# Fitting a minibinder to a JAB domain-containing protein

The starting design is a 77-residue helical minibinder, and its target is a JAB domain-containing protein from Gammaproteobacteria.

Target sequence: MTVQKSLKSSNQMTPVQFTSQSLDGLSVYFSEKAVNQLHHYKQTGSKNEAGGFLFGEIQSGGVTIQVVSTPSKADKRSRYGFSWNKHEANKTIQENFKKGLHYLGDWHTHPCSQPIPSLDDTQAIRSTFLDSKHQLNYFIMLILGTKGIEQSYLALTDGKKEYRFDVK

Starting design: MTSEELLNPKNPAYRRLLEAIAEEVERRGRDLSREEKAEIGVRVAREQGYSEEEIAIVAKFAALVGAPSLKPQVILN

A model of the two together, with the target as the first chain:
């Protein structure tokens, strides 16, 4: 076995990590692929709002978002709103589950540099948490701002409360 | 056994824990609290002969993260 098989360079890109003082010991990581997918949809200029789902792996100490779904033609998009098509959403969830990736939450965009959730944003992810069949303790909401993921809003909800996470 | 090996969904022992949680949800006809999920995790880990240290890892993980689903979620919203 060569040394290269047992070692990974510390200079390779690291995942983006979010942590919270409210939920000590729980981290949310985003892979390079997930970040690249999201950054394609930054709501700059006159772009419409985009959204989709977060898919990842669950491990001790947290979760890693490995990929995201991106808007389909069946989704409704406007400057100030995004709604996913339920049929396409569930199809995408099944496809990712076959790959060992779990639905862990939602993302959407705001056309500003430091997004803040609306009441509707908060209520939507809470409703998804409460109305879906699952045994997770939280769902994730990411609101992607125009300056990229490190300036974005991330929170976890248990259907009753939001726990804000910040980039570490 | 490391935390990553212990909590790997490909680990048959961990899959048995996830199955036990899914079975209890069906039996009770309701979702389980984080405390109930942790208790099931402890019980099943003990039945499988895990050390007390390993049991604590399972219980903490269930109480913090919950349990991944054995079937694809269906969004009802």
């Amino acid at each position: 076995m060569t040394v290269q098989k047992s070692l990974k360079s510390s200079n390779q890109m690291t995942p983006v990590q979010f942590t919270s003082q409210s939920l000590d010991g729980l981290s949310v990581y985003f892979s390079e692929k997930a970040v690249n997918q999201l950054h394609h949809y930054k709501q700059t200029g006159s772009k419409n709002e985009a959204g989709g789902f977060l898919f990842g792996e669950i491990q001790s100490g947290g979760v890693t978002i490995q990929v995201v779904s991106t808007p389909s033609k069946a989704d409704k998009r406007s400057r100030y709103g995004f709604s996913w098509n339920k049929h396409e959403a569930n199809k995408t969830i099944q496809e990712n589950f076959k790959k060992g990736l779990h639905y862990l939450g939602d993302w959407h965009t705001h056309p500003c540099s430091q997004p803040i959730p609306s009441l509707d944003d908060t209520q939507a992810i809470r409703s998804t948490f409460l109305d879906s069949k699952h045994q997770l303790n939280y769902f994730i909401m990411l609101i992607l701002g125009t300056k990229g993921i490190e300036q974005s809003y991330l929170a976890l909800t248990d259907g009753k409360k939001e726990y804000r996470f910040d980039v570490k | 056994m490391t935390s990553e090996e212990l909590l790997n969904p490909k680990n048959p022992a961990y899959r048995r824990l996830l199955e036990a949680i899914a079975e209890e949800v069906e039996r009770r006809g309701r979702d389980l609290s984080r405390e109930e999920k942790a208790e099931i995790g402890v019980r099943v880990a003990r039945e499988q002969g895990y050390s007390e240290e390993e049991i604590a890892i399972v219980a903490k993980f269930a109480a913090l993260v919950g349990a991944p689903s054995l079937k694809p979620q269906v969004i009802l919203n």

The binder gathers around a target loop bearing Q135 and N137. Binder I21, V25, R34 and K37 reach this loop from helices 2 and 3, while the binder backbone at positions 62 to 65 and 67 hydrogen-bonds to it. Binder F61 rests against target I58, Q59 and S60, and the binder's tail runs past target F97, Y103 and W84.

All structures and outcomes here are computed, and none has been tested by experiment. Each mutant is built from and compared with the baseline, the best design so far.

## 1. L76Q

L76Q is predicted to leave the stability of the complex about unchanged. The tail leucine lies against target D131, whereas the glutamine hydrogen-bonds through its backbone to target K86. Binder Q73 also loses its bond to the backbone of target Y103, so gains and losses may cancel. The baseline keeps L76.

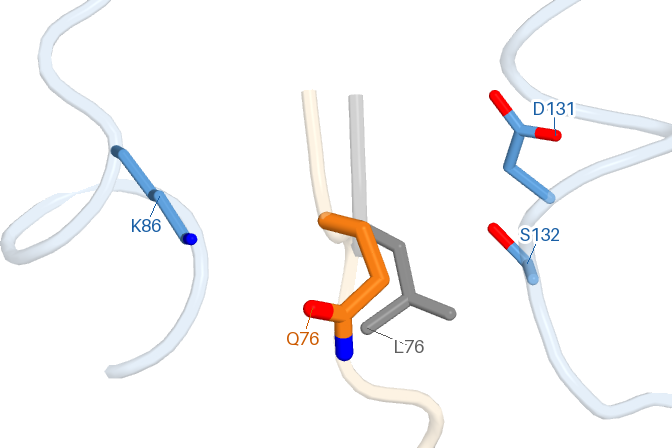
L76Q, with the old side chain gray, the new one orange, and target K86, D131 and S132 blue. Only one of the repeated predictions is pictured each time, with dashes for its possible hydrogen bonds; the text counts only contacts that most of the models share.

## 2. K37E

K37E is predicted to destabilize the complex severely. From helix 3, the lysine touches target Q135 and hydrogen-bonds to its backbone and to target N137. The mutant cannot be placed reliably on the target, plausibly because glutamate reverses the charge and cannot donate those bonds. K37 stays.

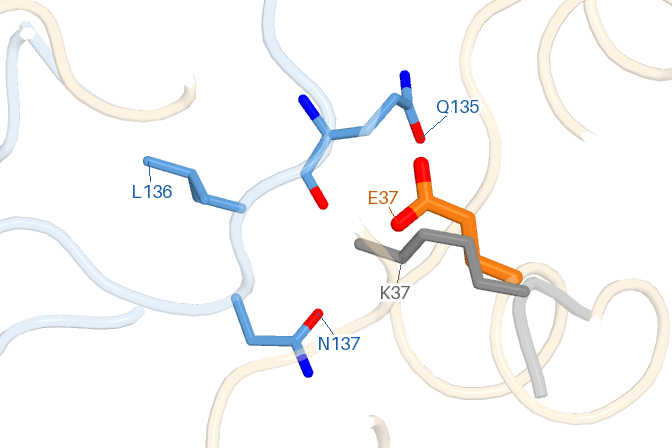
K37E laid onto the baseline pose, beside target Q135, L136 and N137.

## 3. I21Y and K71G

Together, I21Y and K71G are predicted to destabilize the complex greatly. In the baseline, I21 in helix 2 meets target Q135, and K71 in the tail grazes target F97. The mutant has no dependable binding position, and this comparison cannot separate the two mutations. Neither is kept.

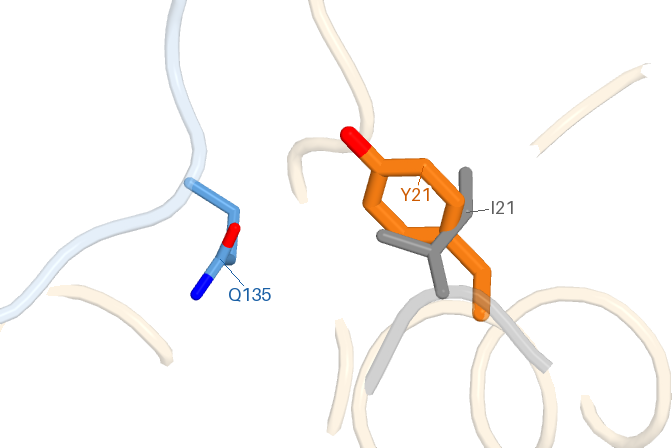
I21Y beside target Q135.

## 4. K71G

K71G alone is also predicted to destabilize the complex greatly, leaving the binder's placement uncertain. It could thus account for the previous result, and the effect of I21Y remains unknown. The faint contact with target F97 hardly explains the loss, but glycine may make the tail too flexible. K71 is retained.

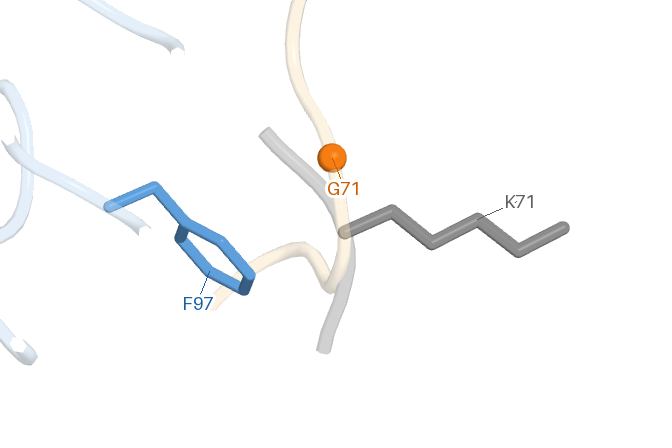
K71G laid onto the baseline pose, near target F97.

## 5. K37S and V74E

With K37S and V74E, a large destabilization is predicted, and no clear bound arrangement emerges. Serine is probably too short for the lysine's bonds to target Q135 and N137. Glutamate adds charge where the tail valine skims target N90, S132 and K133. Either could be responsible, and both are dropped.

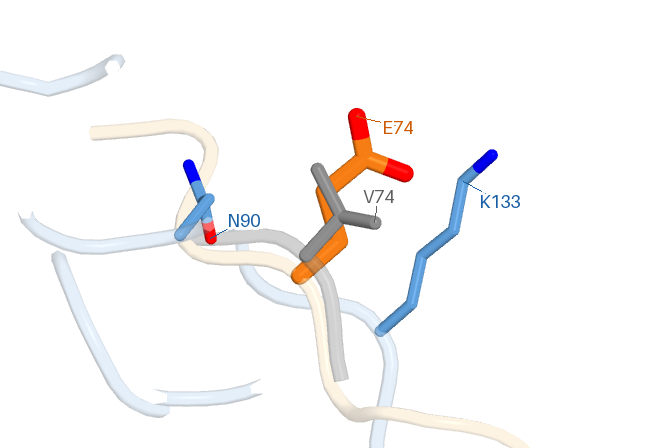
V74E near target N90 and K133.

## 6. D31R

D31R is predicted to stabilize the complex substantially. The aspartate, in the loop between binder helices 2 and 3, scarcely reaches target H134 and Q135. Arginine hydrogen-bonds to the backbone of target F129, L130 and S132 and lies against L130 and H134. Its long, positive side chain probably suits the carbonyl oxygens exposed where a target helix ends.

Elsewhere, binder I75 gains contact with target T128, while binder K37 loses its packing against target Q135. This mutant becomes the baseline.

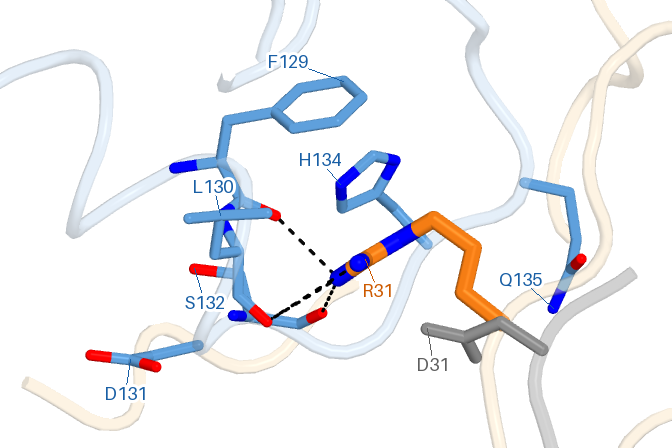
D31R with target F129, L130, D131, S132, H134 and Q135.

## 7. R31S

R31S is predicted to destabilize the complex. The arginine's bonds to the target backbone disappear, and serine only brushes target S132 and H134. A hydroxyl can donate a hydrogen bond, but here it apparently lacks the reach. R31 remains.

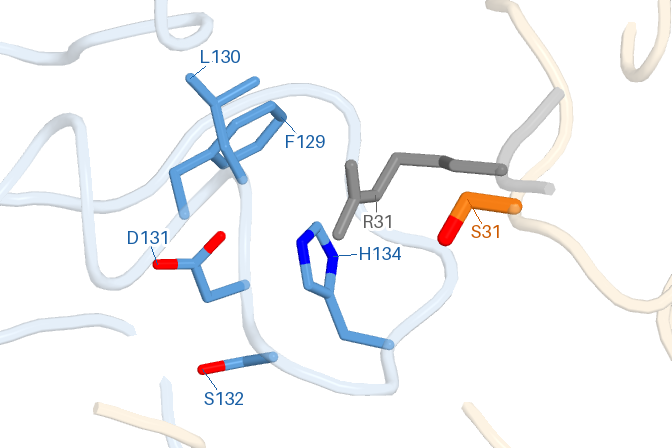
R31S with target F129, L130, D131, S132 and H134.

## 8. R31M and P68Y

Combining R31M with P68Y is predicted to destabilize the complex sharply, and the mutant's position is unresolved. Methionine cannot donate the arginine's hydrogen bonds. Tyrosine replaces a compact loop proline lying lightly against target I58 and H102. Their separate costs are unknown, and the baseline stands.

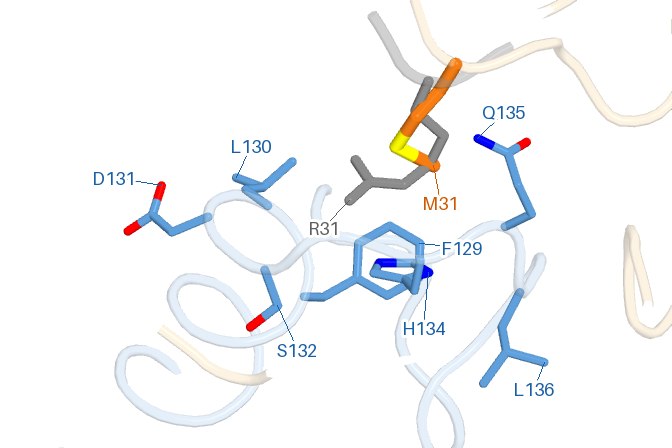
R31M near target residues including F129, L130, S132 and H134.

## 9. R34P

R34P is predicted to stabilize the complex. In helix 3, the arginine touches target N137 and Y138, hydrogen-bonds to Y138 and forms a salt bridge with target D158. Proline keeps only the N137 contact. Meanwhile, binder R31 gains a bond to the backbone of target H134 and stops packing against target L130.

These contacts do not readily explain the gain. Proline may steady the start of the helix, where it is often well tolerated. P34 joins R31 in the baseline.

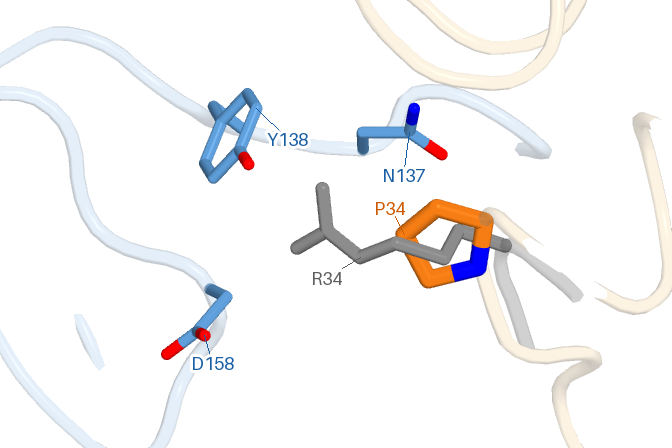
R34P with target N137, Y138 and D158.

## 10. A67S

For A67S, the prediction is a destabilized complex. Both residues make the same backbone-to-backbone hydrogen bond from the binder loop to target Q135, so the contacts leave the difference unexplained. A67 is kept.

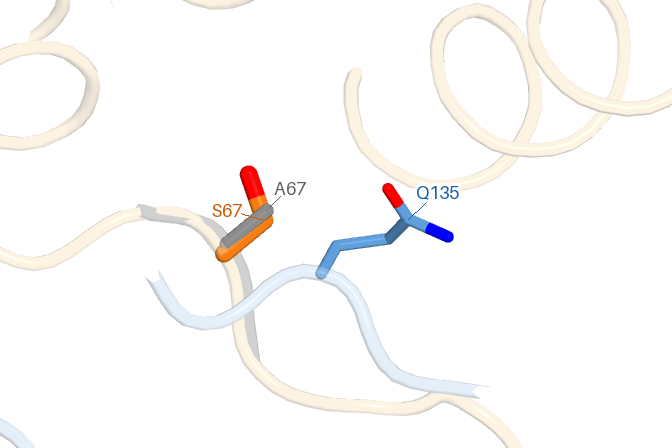
A67S beside target Q135.

## 11. K37Q

K37Q is predicted to destabilize the complex. Glutamine bonds to target Q135 and N137 and rests against Q135, but lacks the lysine's charge and its bond to the Q135 backbone. Binder V25 replaces I21 against target Q135, and binder R31 trades its bonds to the backbone of target F129 and L130 for one to L136. Lysine may therefore help align the neighboring contacts, and it stays.

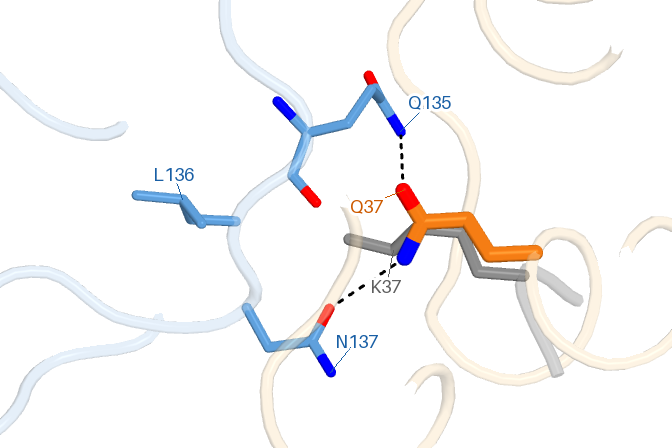
K37Q with target Q135, L136 and N137.

## 12. K71I

The K71I mutation is predicted to destabilize the complex. Like lysine, isoleucine only grazes target F97, so the contacts offer no clear cause. Taken with the glycine result, this suggests that lysine's charge or backbone preferences suit the tail. The baseline is unchanged.

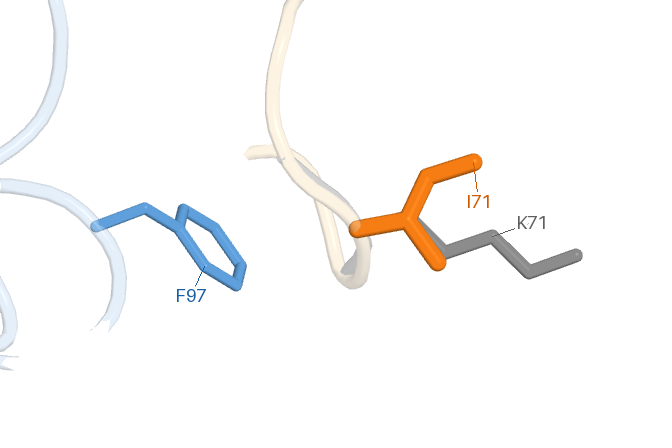
K71I near target F97.

## 13. P34V

P34V is predicted to destabilize the complex. Proline sits against target N137, which valine scarcely reaches, although binder V25 gains contact with target Q135. Proline now outranks both arginine and valine, consistent with a benefit from its rigid ring, and is retained.

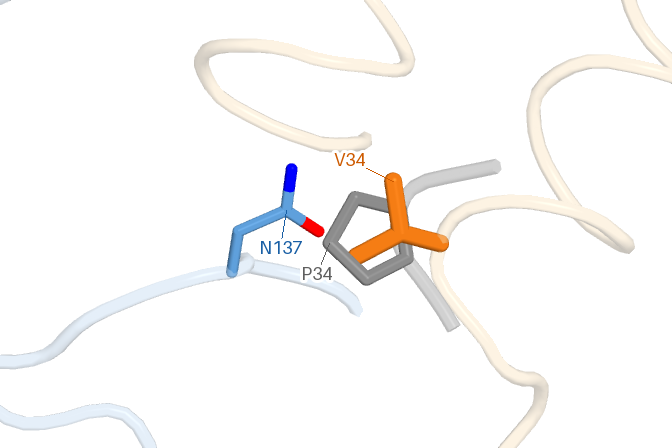
P34V beside target N137.

## 14. P68W

A large destabilization is predicted for P68W. The proline lightly contacts target I58, H102 and L136, while the mutant yields no trustworthy placement. Tryptophan may be too bulky or may release a useful bend in the loop, and either would also fit the mutant containing P68Y. P68 stays.

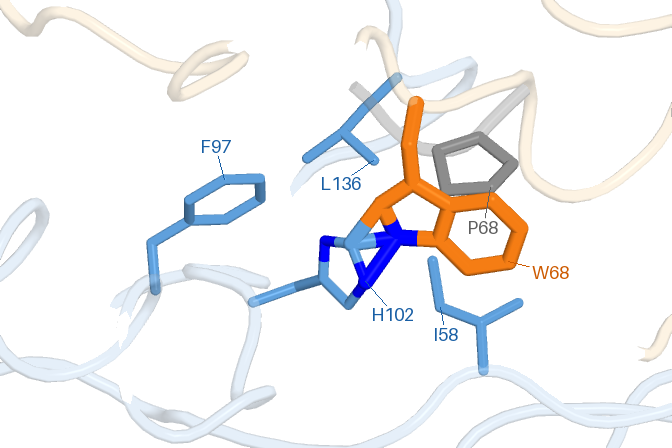
P68W with target I58, F97, H102 and L136.

## 15. K37R and S69T

K37R and S69T together are predicted to destabilize the complex severely, leaving its geometry in doubt. Arginine preserves the charge but brings a broader tip to target Q135 and N137. Threonine adds a branch where the loop serine skims target F97, H102, H134 and Q135. Neither effect is isolated, and neither mutation is carried forward.

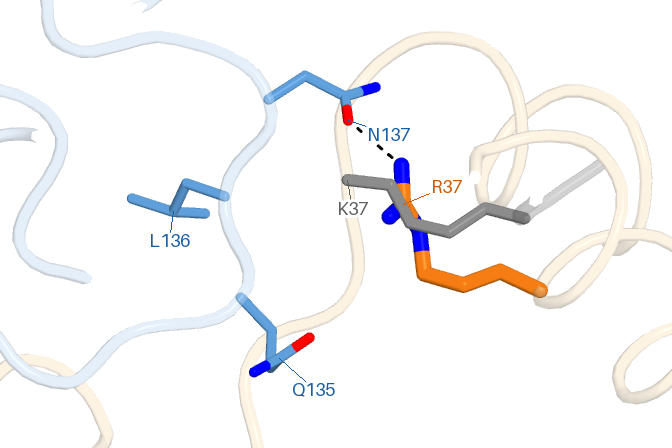
K37R with target Q135, L136 and N137.

## 16. F61D

F61D is predicted to destabilize the complex. The ring on helix 4 covers target I58, Q59 and S60, whereas aspartate only brushes target Q59, S60 and G61. Binder Q73 gains contact with target H134, and binder R31 loses packing against target F129. The lost nonpolar surface is a likely cause, and F61 remains.

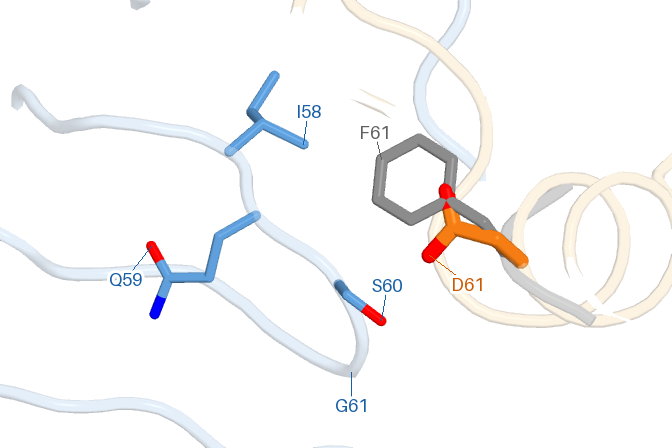
F61D with target I58, Q59, S60 and G61.

## 17. V25A and A62F

V25A and A62F together are predicted to stabilize the complex substantially. In helix 2, alanine settles against target Q135, which the baseline's valine only grazes. In helix 4, phenylalanine keeps the alanine's backbone bond to target N137.

Nearby, binder E26 forms a salt bridge with target K133, and the backbone of binder L32 bonds to target Q135. Binder R31 gains packing against Q135 but loses its bond to the backbone of target H134. The helices may have adjusted around the target loop, though neither mutation can be credited alone. Both are kept.

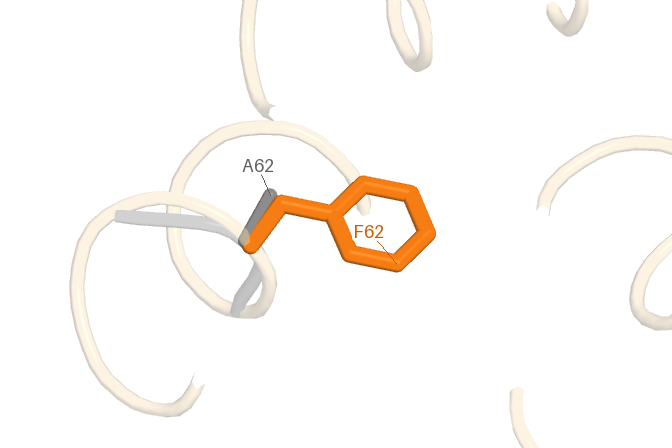
A62F, with no target residue close enough to be drawn.

## The final design and what the target favors

The best design carries V25A, D31R, R34P and A62F. Its interface is modelled with confidence, and the complex is predicted to be far more stable than the starting one.

Final design: MTSEELLNPKNPAYRRLLEAIAEEAERRGRRLSPEEKAEIGVRVAREQGYSEEEIAIVAKFFALVGAPSLKPQVILN

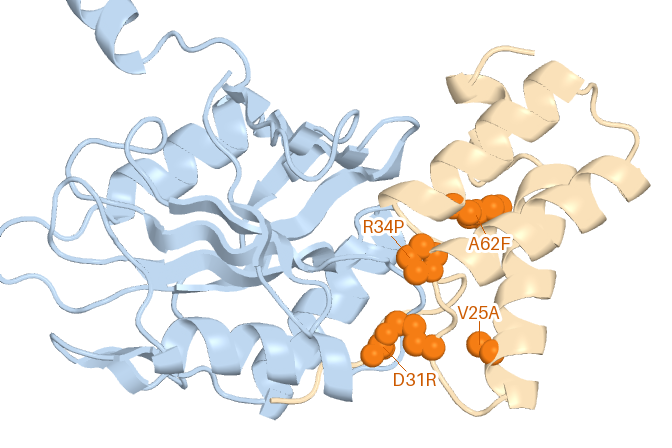
The final complex, with the target pale blue, the binder pale orange and side chains that differ from the start as orange spheres.

The predictions favor a binder that surrounds target residues F129 to N137 with hydrogen bonds. Long, positive donors serve best: arginine at binder position 31 and lysine at 37. The binder backbone at 62 to 65 and 67 adds bonds to target N137 and Q135. Around these, the predictions favor an aromatic ring at binder position 61, prolines at 34 and 68, alanine at 67, lysine at 71, and A25 paired with F62.

They argue against short or acidic residues at binder position 31, loss of the positive charge at 37, aspartate at 61, serine at 67, large rings at 68, and glycine or isoleucine at 71. Position 76 accepts leucine or glutamine, but light contact alone does not make a position safe to change.